# A nanobody interface with a Staphylococcus transcription regulator

Target, a Staphylococcus transcription regulator or one domain of it: MKNKVSNYRRYIGLTQNQMANNLKISVTAYRNKERGITPFKDSEKVFIKNKLIENGIKDITIDDIFFN

Starting nanobody: QVQLVETGGGLVQPGGSLRLSCTASGFTFGNFYMNWVRQAPGKGLEWLSGIFGGTGAAYYADSVKGRFTISRDNAKNTLYLQMNSLQPDDTAVYFCAKEVVRVTGGIPRIIFDIWGQGTQVTVSS

The two are predicted to dock like this:
């Protein structure tokens, strides 16, 4: 199912490689998760939410990002 | 505690150049889109340009594309606007502004939450 991670990542100016490095996975694995082919782990979802908040996306929730 | 301070305004002849600076404090400067906005005498606010973090894309209004260049130095917490080929119509108070997105009921909205005091630019022969 579609998630909004790609849209928010592009807004805050991070590349897929930078996100993959932060999550300590390969960029190929990250792309699969961002495309919805494989799921993000719960710890990865929390990290992404916190990263978005740190970069000026106020009041965003896990459901705002990952709910389809 | 969060503050933006613009400097570098002044009087310049048509065709001239100026470089504006905006020094930020009280937040992690490199994490945010920063913007330049101007207000000409008797007119509303006009968005000019925006830029995100050290590698972020820069965006320009059509009215200034090719003449103005936005840049930033995250080590100095400073935003810049290089203004070339200035004309009398560029006369305005120039502000820098910090951009955030606020999500309410799942709907994102872009807002400028912190503004500087502005710096006057006057282009006159």
């Amino acid at each position: 199912m579609k998630n909004k991670v790609s849209n928010y990542r592009r807004y805050i100016g991070l590349t897929q490689n930078q996100m993959a490095n932060n999550l300590k996975i390969s960029v190929t694995a990250y792309r699969n998760k961002e495309r919805g082919i494989t799921p993000f782990k719960d710890s990865e979802k929390v990290f992404i939410k916190n990263k978005l908040i740190e970069n000026g996306i106020k009041d965003i929730t896990i459901d705002d990002i990952f709910f389809n | 505690q969060v503050q933006l301070v613009e400097t570098g305004g002044g009087l310049v002849q048509p065709g001239g150049s100026l470089r504006l600076s905006c020094t930020a404090s009280g937040f992690t400067f490199g994490n945010f889109y920063m913007n330049w906005v101007r207000q000409a005498p008797g007119k509303g606010l006009e968005w000019l340009s925006g830029i995100f973090g050290g590698t972020g894309a820069a965006y320009y209004a059509d009215s200034v594309k090719g003449r103005f260049t936005i840049s930033r130095d995250n080590a100095k917490n400073t935003l810049y606007l290089q203004m070339n080929s200035l004309q009398p119509d560029d006369t305005a108070v120039y502000f820098c502004a910090k951009e955030v997105v606020r999500v309410t009921g799942g709907i994102p909205r872009i807002i400028f939450d912190i503004w500087g005091q502005g710096t006057q630019v006057t282009v006159s022969s």

The site included the target's helical Y11 and I12, the adjoining G13, and a stretch from N55 to D64. The nanobody's CDR3 loop formed backbone hydrogen bonds with target G56 and K58, while CDR1 and CDR2 met the neighboring surface.

Every structure and binding effect described here was computed, not measured. Numbering is sequential along each chain, without an antibody scheme, and residues belong to the nanobody unless marked as the target's. Each mutant was built from the running best, and its replacements were kept only if it ranked higher.

## CDR3 and the surface around target Y11

The first mutant combined V to A at position 103 with I to F at position 110. V103 had packed against target I60 and D64 and bonded to the backbone of target K58, while I110 grazed target Y11. The mutant ranked lower than the start. It could not be placed reliably, so lost packing at 103 remained only a possible cause.

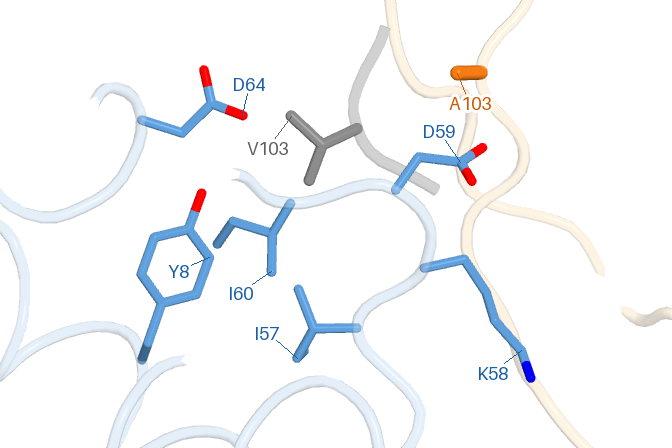
V to A at position 103, overlaid on the earlier pose, with the old side chain gray, the new one orange, and target residues including K58, I60 and D64 blue. Only one of the repeated predictions is pictured each time, with dashes for its possible hydrogen bonds; the description keeps to bonds found in a majority of the models.

F to N at position 52 replaced a ring lying against target I12 and G13. Predicted binding was far stronger, and this became the running best. N52 hydrogen-bonded to the backbone of target Y11, and T55 settled against target G13. A small amide probably suited this exposed backbone better than a bulky ring.

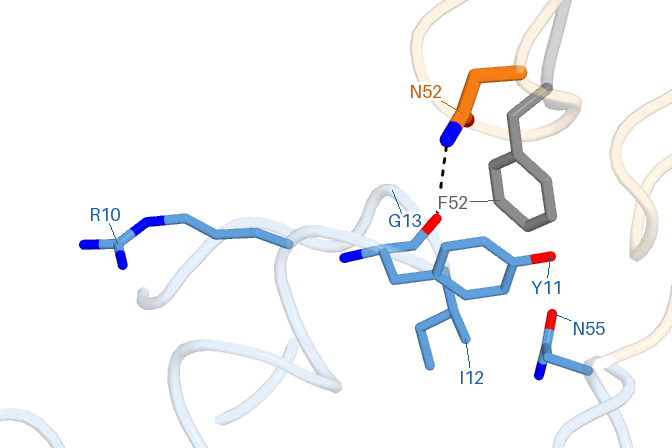
F to N at position 52, near target Y11, I12 and G13.

E to Q at position 99 altered a residue that packed against and hydrogen-bonded to target Y11. The ranking hardly moved. Glutamine kept the hydrogen bond, suggesting that this contact did not need a charge.

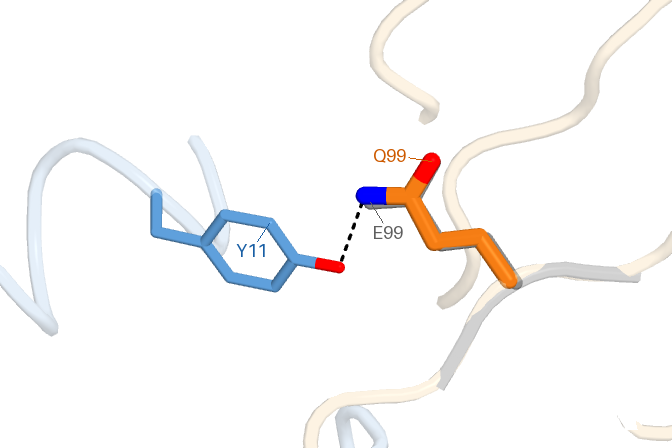
E to Q at position 99, beside target Y11.

Y to F at position 33 came with G to R at position 106. Y33 had rested on target Y11, and G106 had brushed target K4 and D64. Predicted binding was about the same. R106 formed a salt bridge with target D64 while F33 nearly lost contact with target Y11, so a gain and a loss may have canceled.

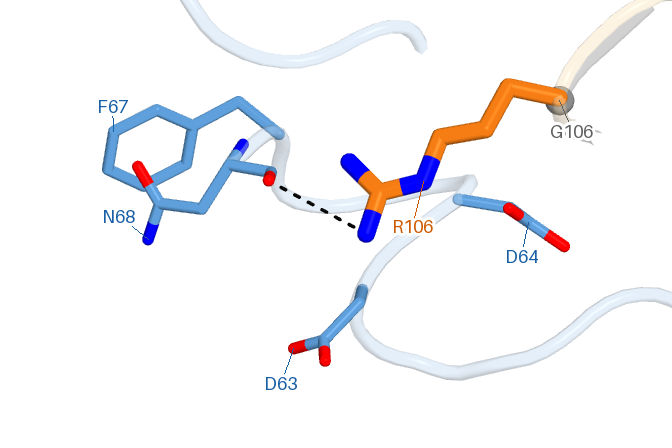
G to R at position 106, near target D63, D64 and N68.

The next mutant paired T to S at position 55, which lay against target G13, with E to Q at position 99, the partner of target Y11. It ranked higher, and both replacements were kept. Q99 retained its hydrogen bond, and S55 only skimmed target G13. Since Q99 alone had been neutral, serine or the combination seemed responsible, though the contacts did not explain why.

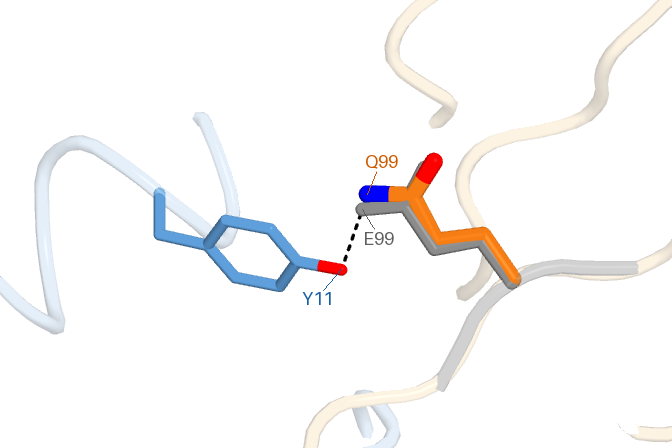
E to Q at position 99, with target Y11.

## The CDR3 strand along target G56 to I60

V to L at position 100 was joined by V to W at position 103. V100 had contacted target G56 and K58, and V103 target K58 and I60. Predicted binding was much weaker, and no dependable pose emerged. The larger side chains may have obstructed the backbone pairing.

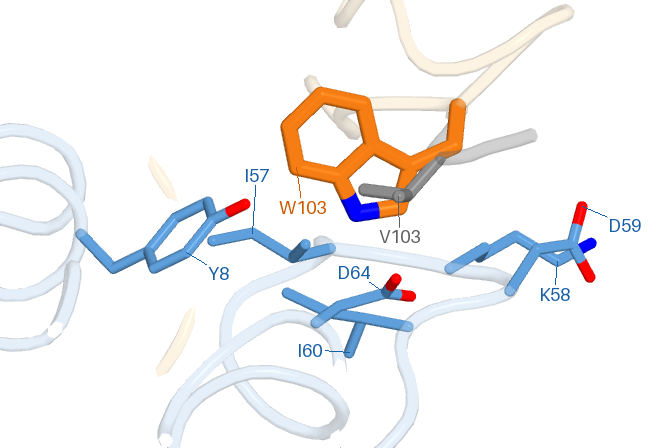
V to W at position 103, near target K58, I60 and D64.

V to S at position 101 changed a residue that packed against target Y11 and I57 while its backbone bonded to target G56 and K58. This mutant ranked far lower. Its placement was uncertain, but small, polar serine probably could not supply the nonpolar packing that supported those bonds.

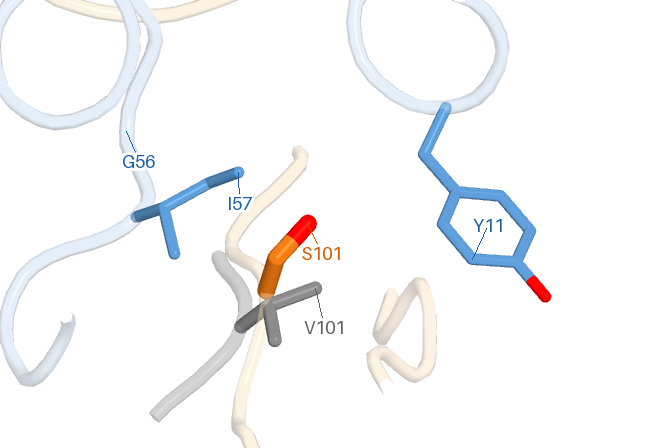
V to S at position 101, near target Y11, G56 and I57.

At the same valine, V to N at position 101 accompanied F to Q at position 32, whose ring had covered target N55 and G56. The pair ranked far below the running best and gave no trustworthy pose. Losing nonpolar contact was again plausible, although the two effects could not be separated.

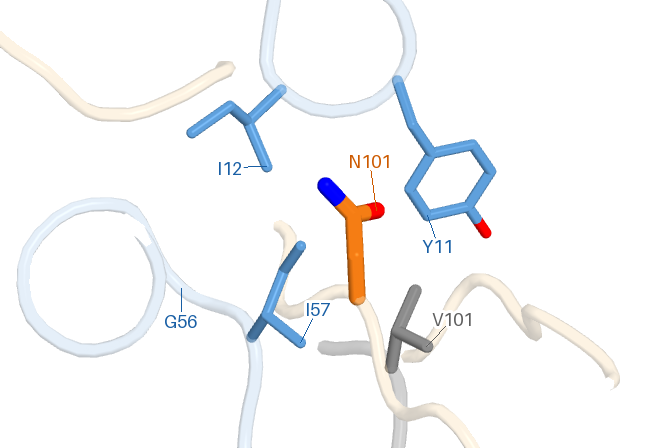
V to N at position 101, near target Y11, I12 and I57.

## CDR2 and CDR3 at the target's loops

S to K at position 55 was tested with R to G at position 102. S55 had grazed target G13, whereas R102 lay along target K58 and formed a salt bridge with target D59. Predicted binding was weaker. K55 reached target G13 and T15, and CDR2 gained backbone hydrogen bonds, but N52 lost its bond to target Y11 and G102 scarcely met target K58. The losses apparently outweighed the gains.

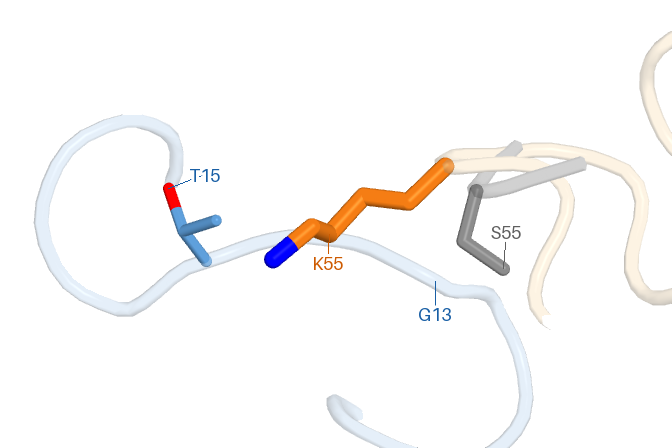
S to K at position 55, near target G13 and T15.

Another mutant carried N to S at position 52 and V to Y at position 103. N52 had bonded to the backbone of target Y11, and V103 had met target K58 and I60. It ranked much lower, with no reliable model of the complex. Serine may have been too short, tyrosine too large, or both.

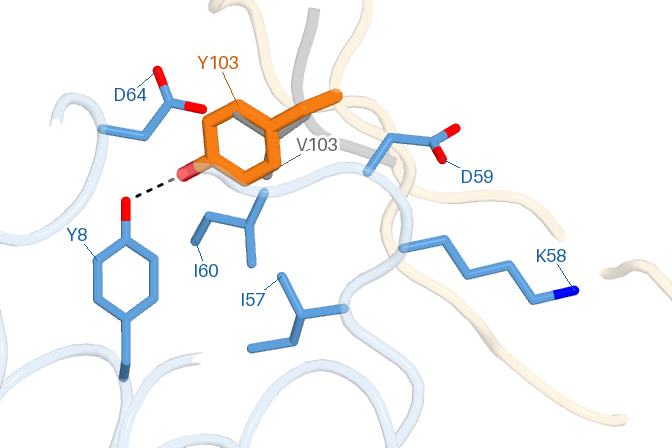
V to Y at position 103, near target K58, I60 and D64.

G to H at position 54 came with R to Y at position 102. G54 had lightly touched target I12 and G13, and R102 had engaged target K58 and D59. Predicted binding was stronger, making this the running best. H54 packed against target G13 and L14 and hydrogen-bonded to target N55, while Y102 lay against target K58 and D59. Together, these contacts probably more than repaid the lost salt bridge.

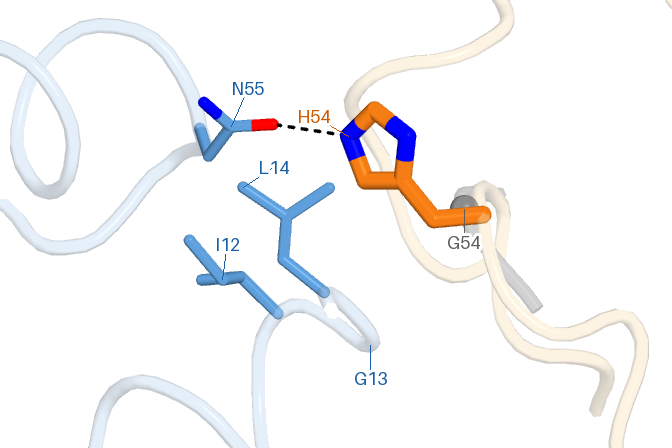
G to H at position 54, near target G13, L14 and N55.

G to H at position 106 added a side chain where glycine had skimmed target K4 and D64. The mutant ranked about level with the running best. H106 packed against target D63 and D64 and hydrogen-bonded to the latter, so extra contact here seemed to be worth little.

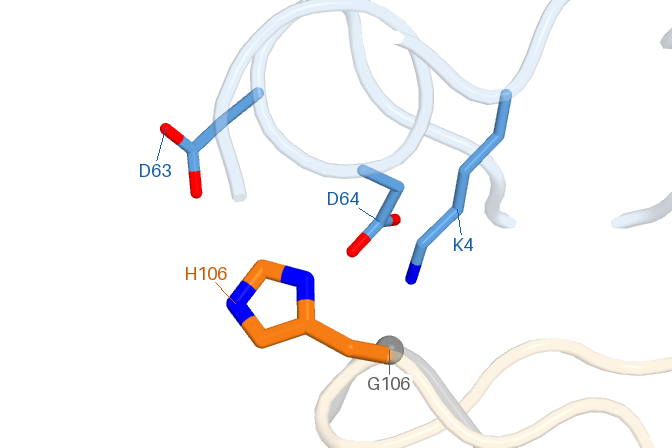
G to H at position 106, near target K4, D63 and D64.

## CDR1 and position 102 along target E54 to D59

F to K at position 32 and Y to H at position 102 replaced rings that had covered target N55 and G56, and target K58 and D59, respectively. Predicted binding was far weaker. K32 hydrogen-bonded to the backbone of target E54, and H102 retained only target K58. The new bond probably could not offset the reduced packing.

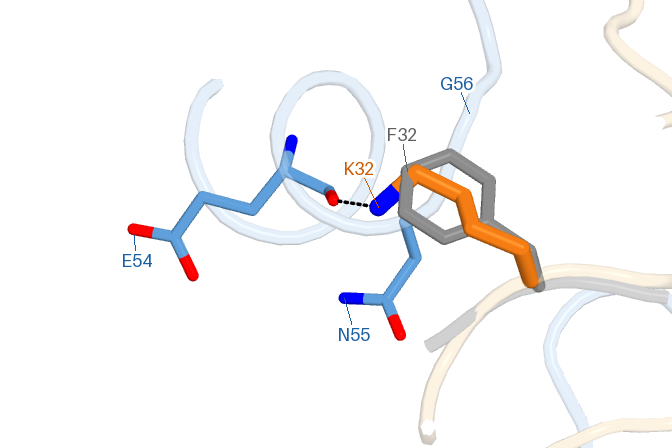
F to K at position 32, near target E54, N55 and G56.

N to F at position 31 was combined with Y to R at position 102. N31 had bonded to the backbone of target E54 and touched target N55, while Y102 lay on target K58 and D59. The ranking was essentially unchanged. F31 packed against target E54 and N55, and salt bridges linked R102 to target D59 and D113 to target K58. The lost hydrogen bond and repulsion between R102 and target K58 may have offset these gains.

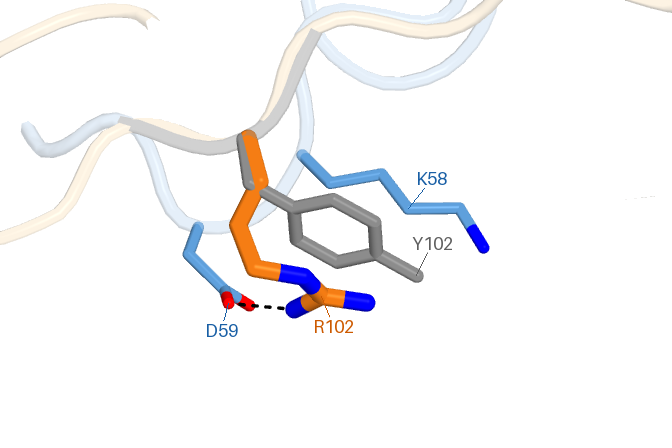
Y to R at position 102, beside target K58 and D59.

## Polar contacts around target Y11, G13 and N55

N to H at position 52 exchanged the amide bonded to the backbone of target Y11 for a ring. The mutant ranked far lower. H52 kept that bond and added packing on target Y11, so the contacts alone did not explain the drop. As with phenylalanine, a ring may have fitted poorly.

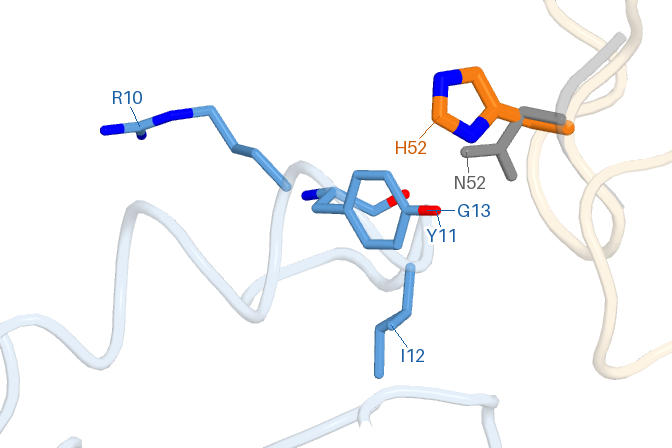
N to H at position 52, near target Y11, I12 and G13.

N to T at position 31 altered the contact with target E54 and N55. Weaker predicted binding followed. T31 still touched target N55 but lacked the bond to the backbone of target E54, perhaps because its hydroxyl could not reach.

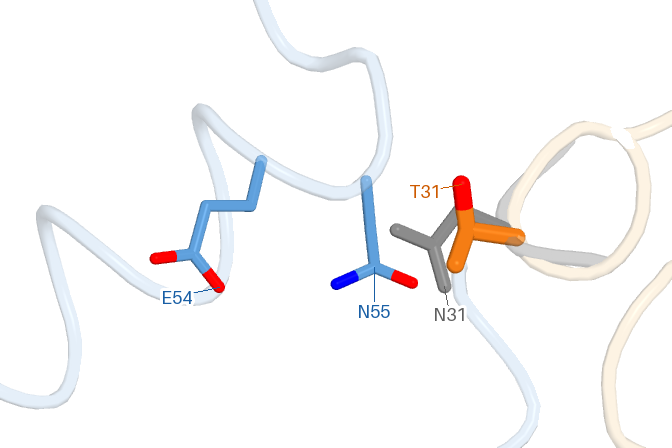
N to T at position 31, beside target E54 and N55.

S to T at position 55 restored the starting residue where serine now rested against target G13. This mutant ranked higher and became the running best. T55 kept that contact, while Y33 and N52 gained hydrogen bonds to the backbones of target Y11 and I12, respectively. Since serine had featured in an earlier gain, the preference probably depended on neighbors such as H54.

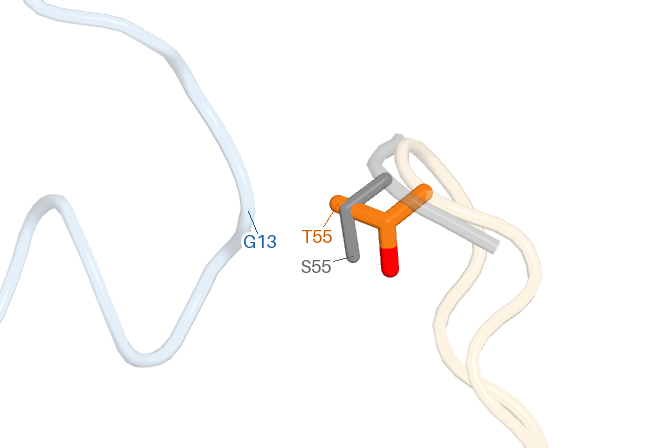
S to T at position 55, beside target G13.

H to T at position 54 was paired with Q to M at position 99. H54 had contacted target G13, L14 and N55, and Q99 had hydrogen-bonded to target Y11. Predicted binding was much weaker, and the pose was unresolved. Threonine's shorter reach and methionine's poor hydrogen bonding could each have contributed.

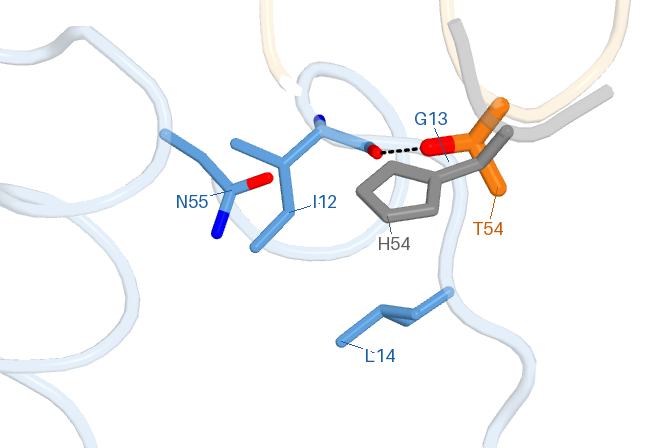
H to T at position 54, near target G13, L14 and N55.

## The interface as a whole

The best design overall was: QVQLVETGGGLVQPGGSLRLSCTASGFTFGNFYMNWVRQAPGKGLEWLSGINGHTGAAYYADSVKGRFTISRDNAKNTLYLQMNSLQPDDTAVYFCAKQVVYVTGGIPRIIFDIWGQGTQVTVSS

It ranked far higher than the start and had a confidently predicted interface. It differed by F to N at position 52, G to H at position 54, E to Q at position 99 and R to Y at position 102.

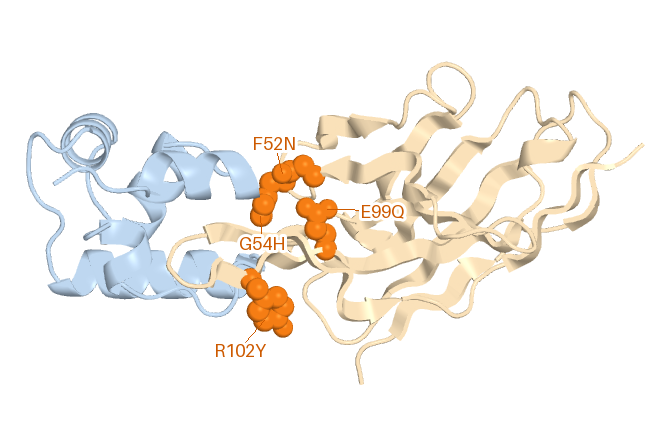
The final complex, with the target pale blue, the nanobody pale orange and side chains that differ from the start as orange spheres.

The predictions favored a CDR3 backbone paired with target G56 and K58, supported by compact, nonpolar valines at 100, 101 and 103. The evidence was clearest for V101, the only one replaced alone. Around this strand, they favored N31 and N52 bonding to the target backbone, glutamine or glutamate at 99 bonding to target Y11, and, in the final setting, threonine at 55. Rings at 32, 54 and 102 supplied packing, although these positions changed only in paired mutants and arginine also appeared workable at 102.

Extra contacts from position 106 brought no evident benefit. The predictions disfavored a polar residue at 101, a ring at 52 and threonine at 31, along with every mutant that shrank or enlarged V103 or gave up F32.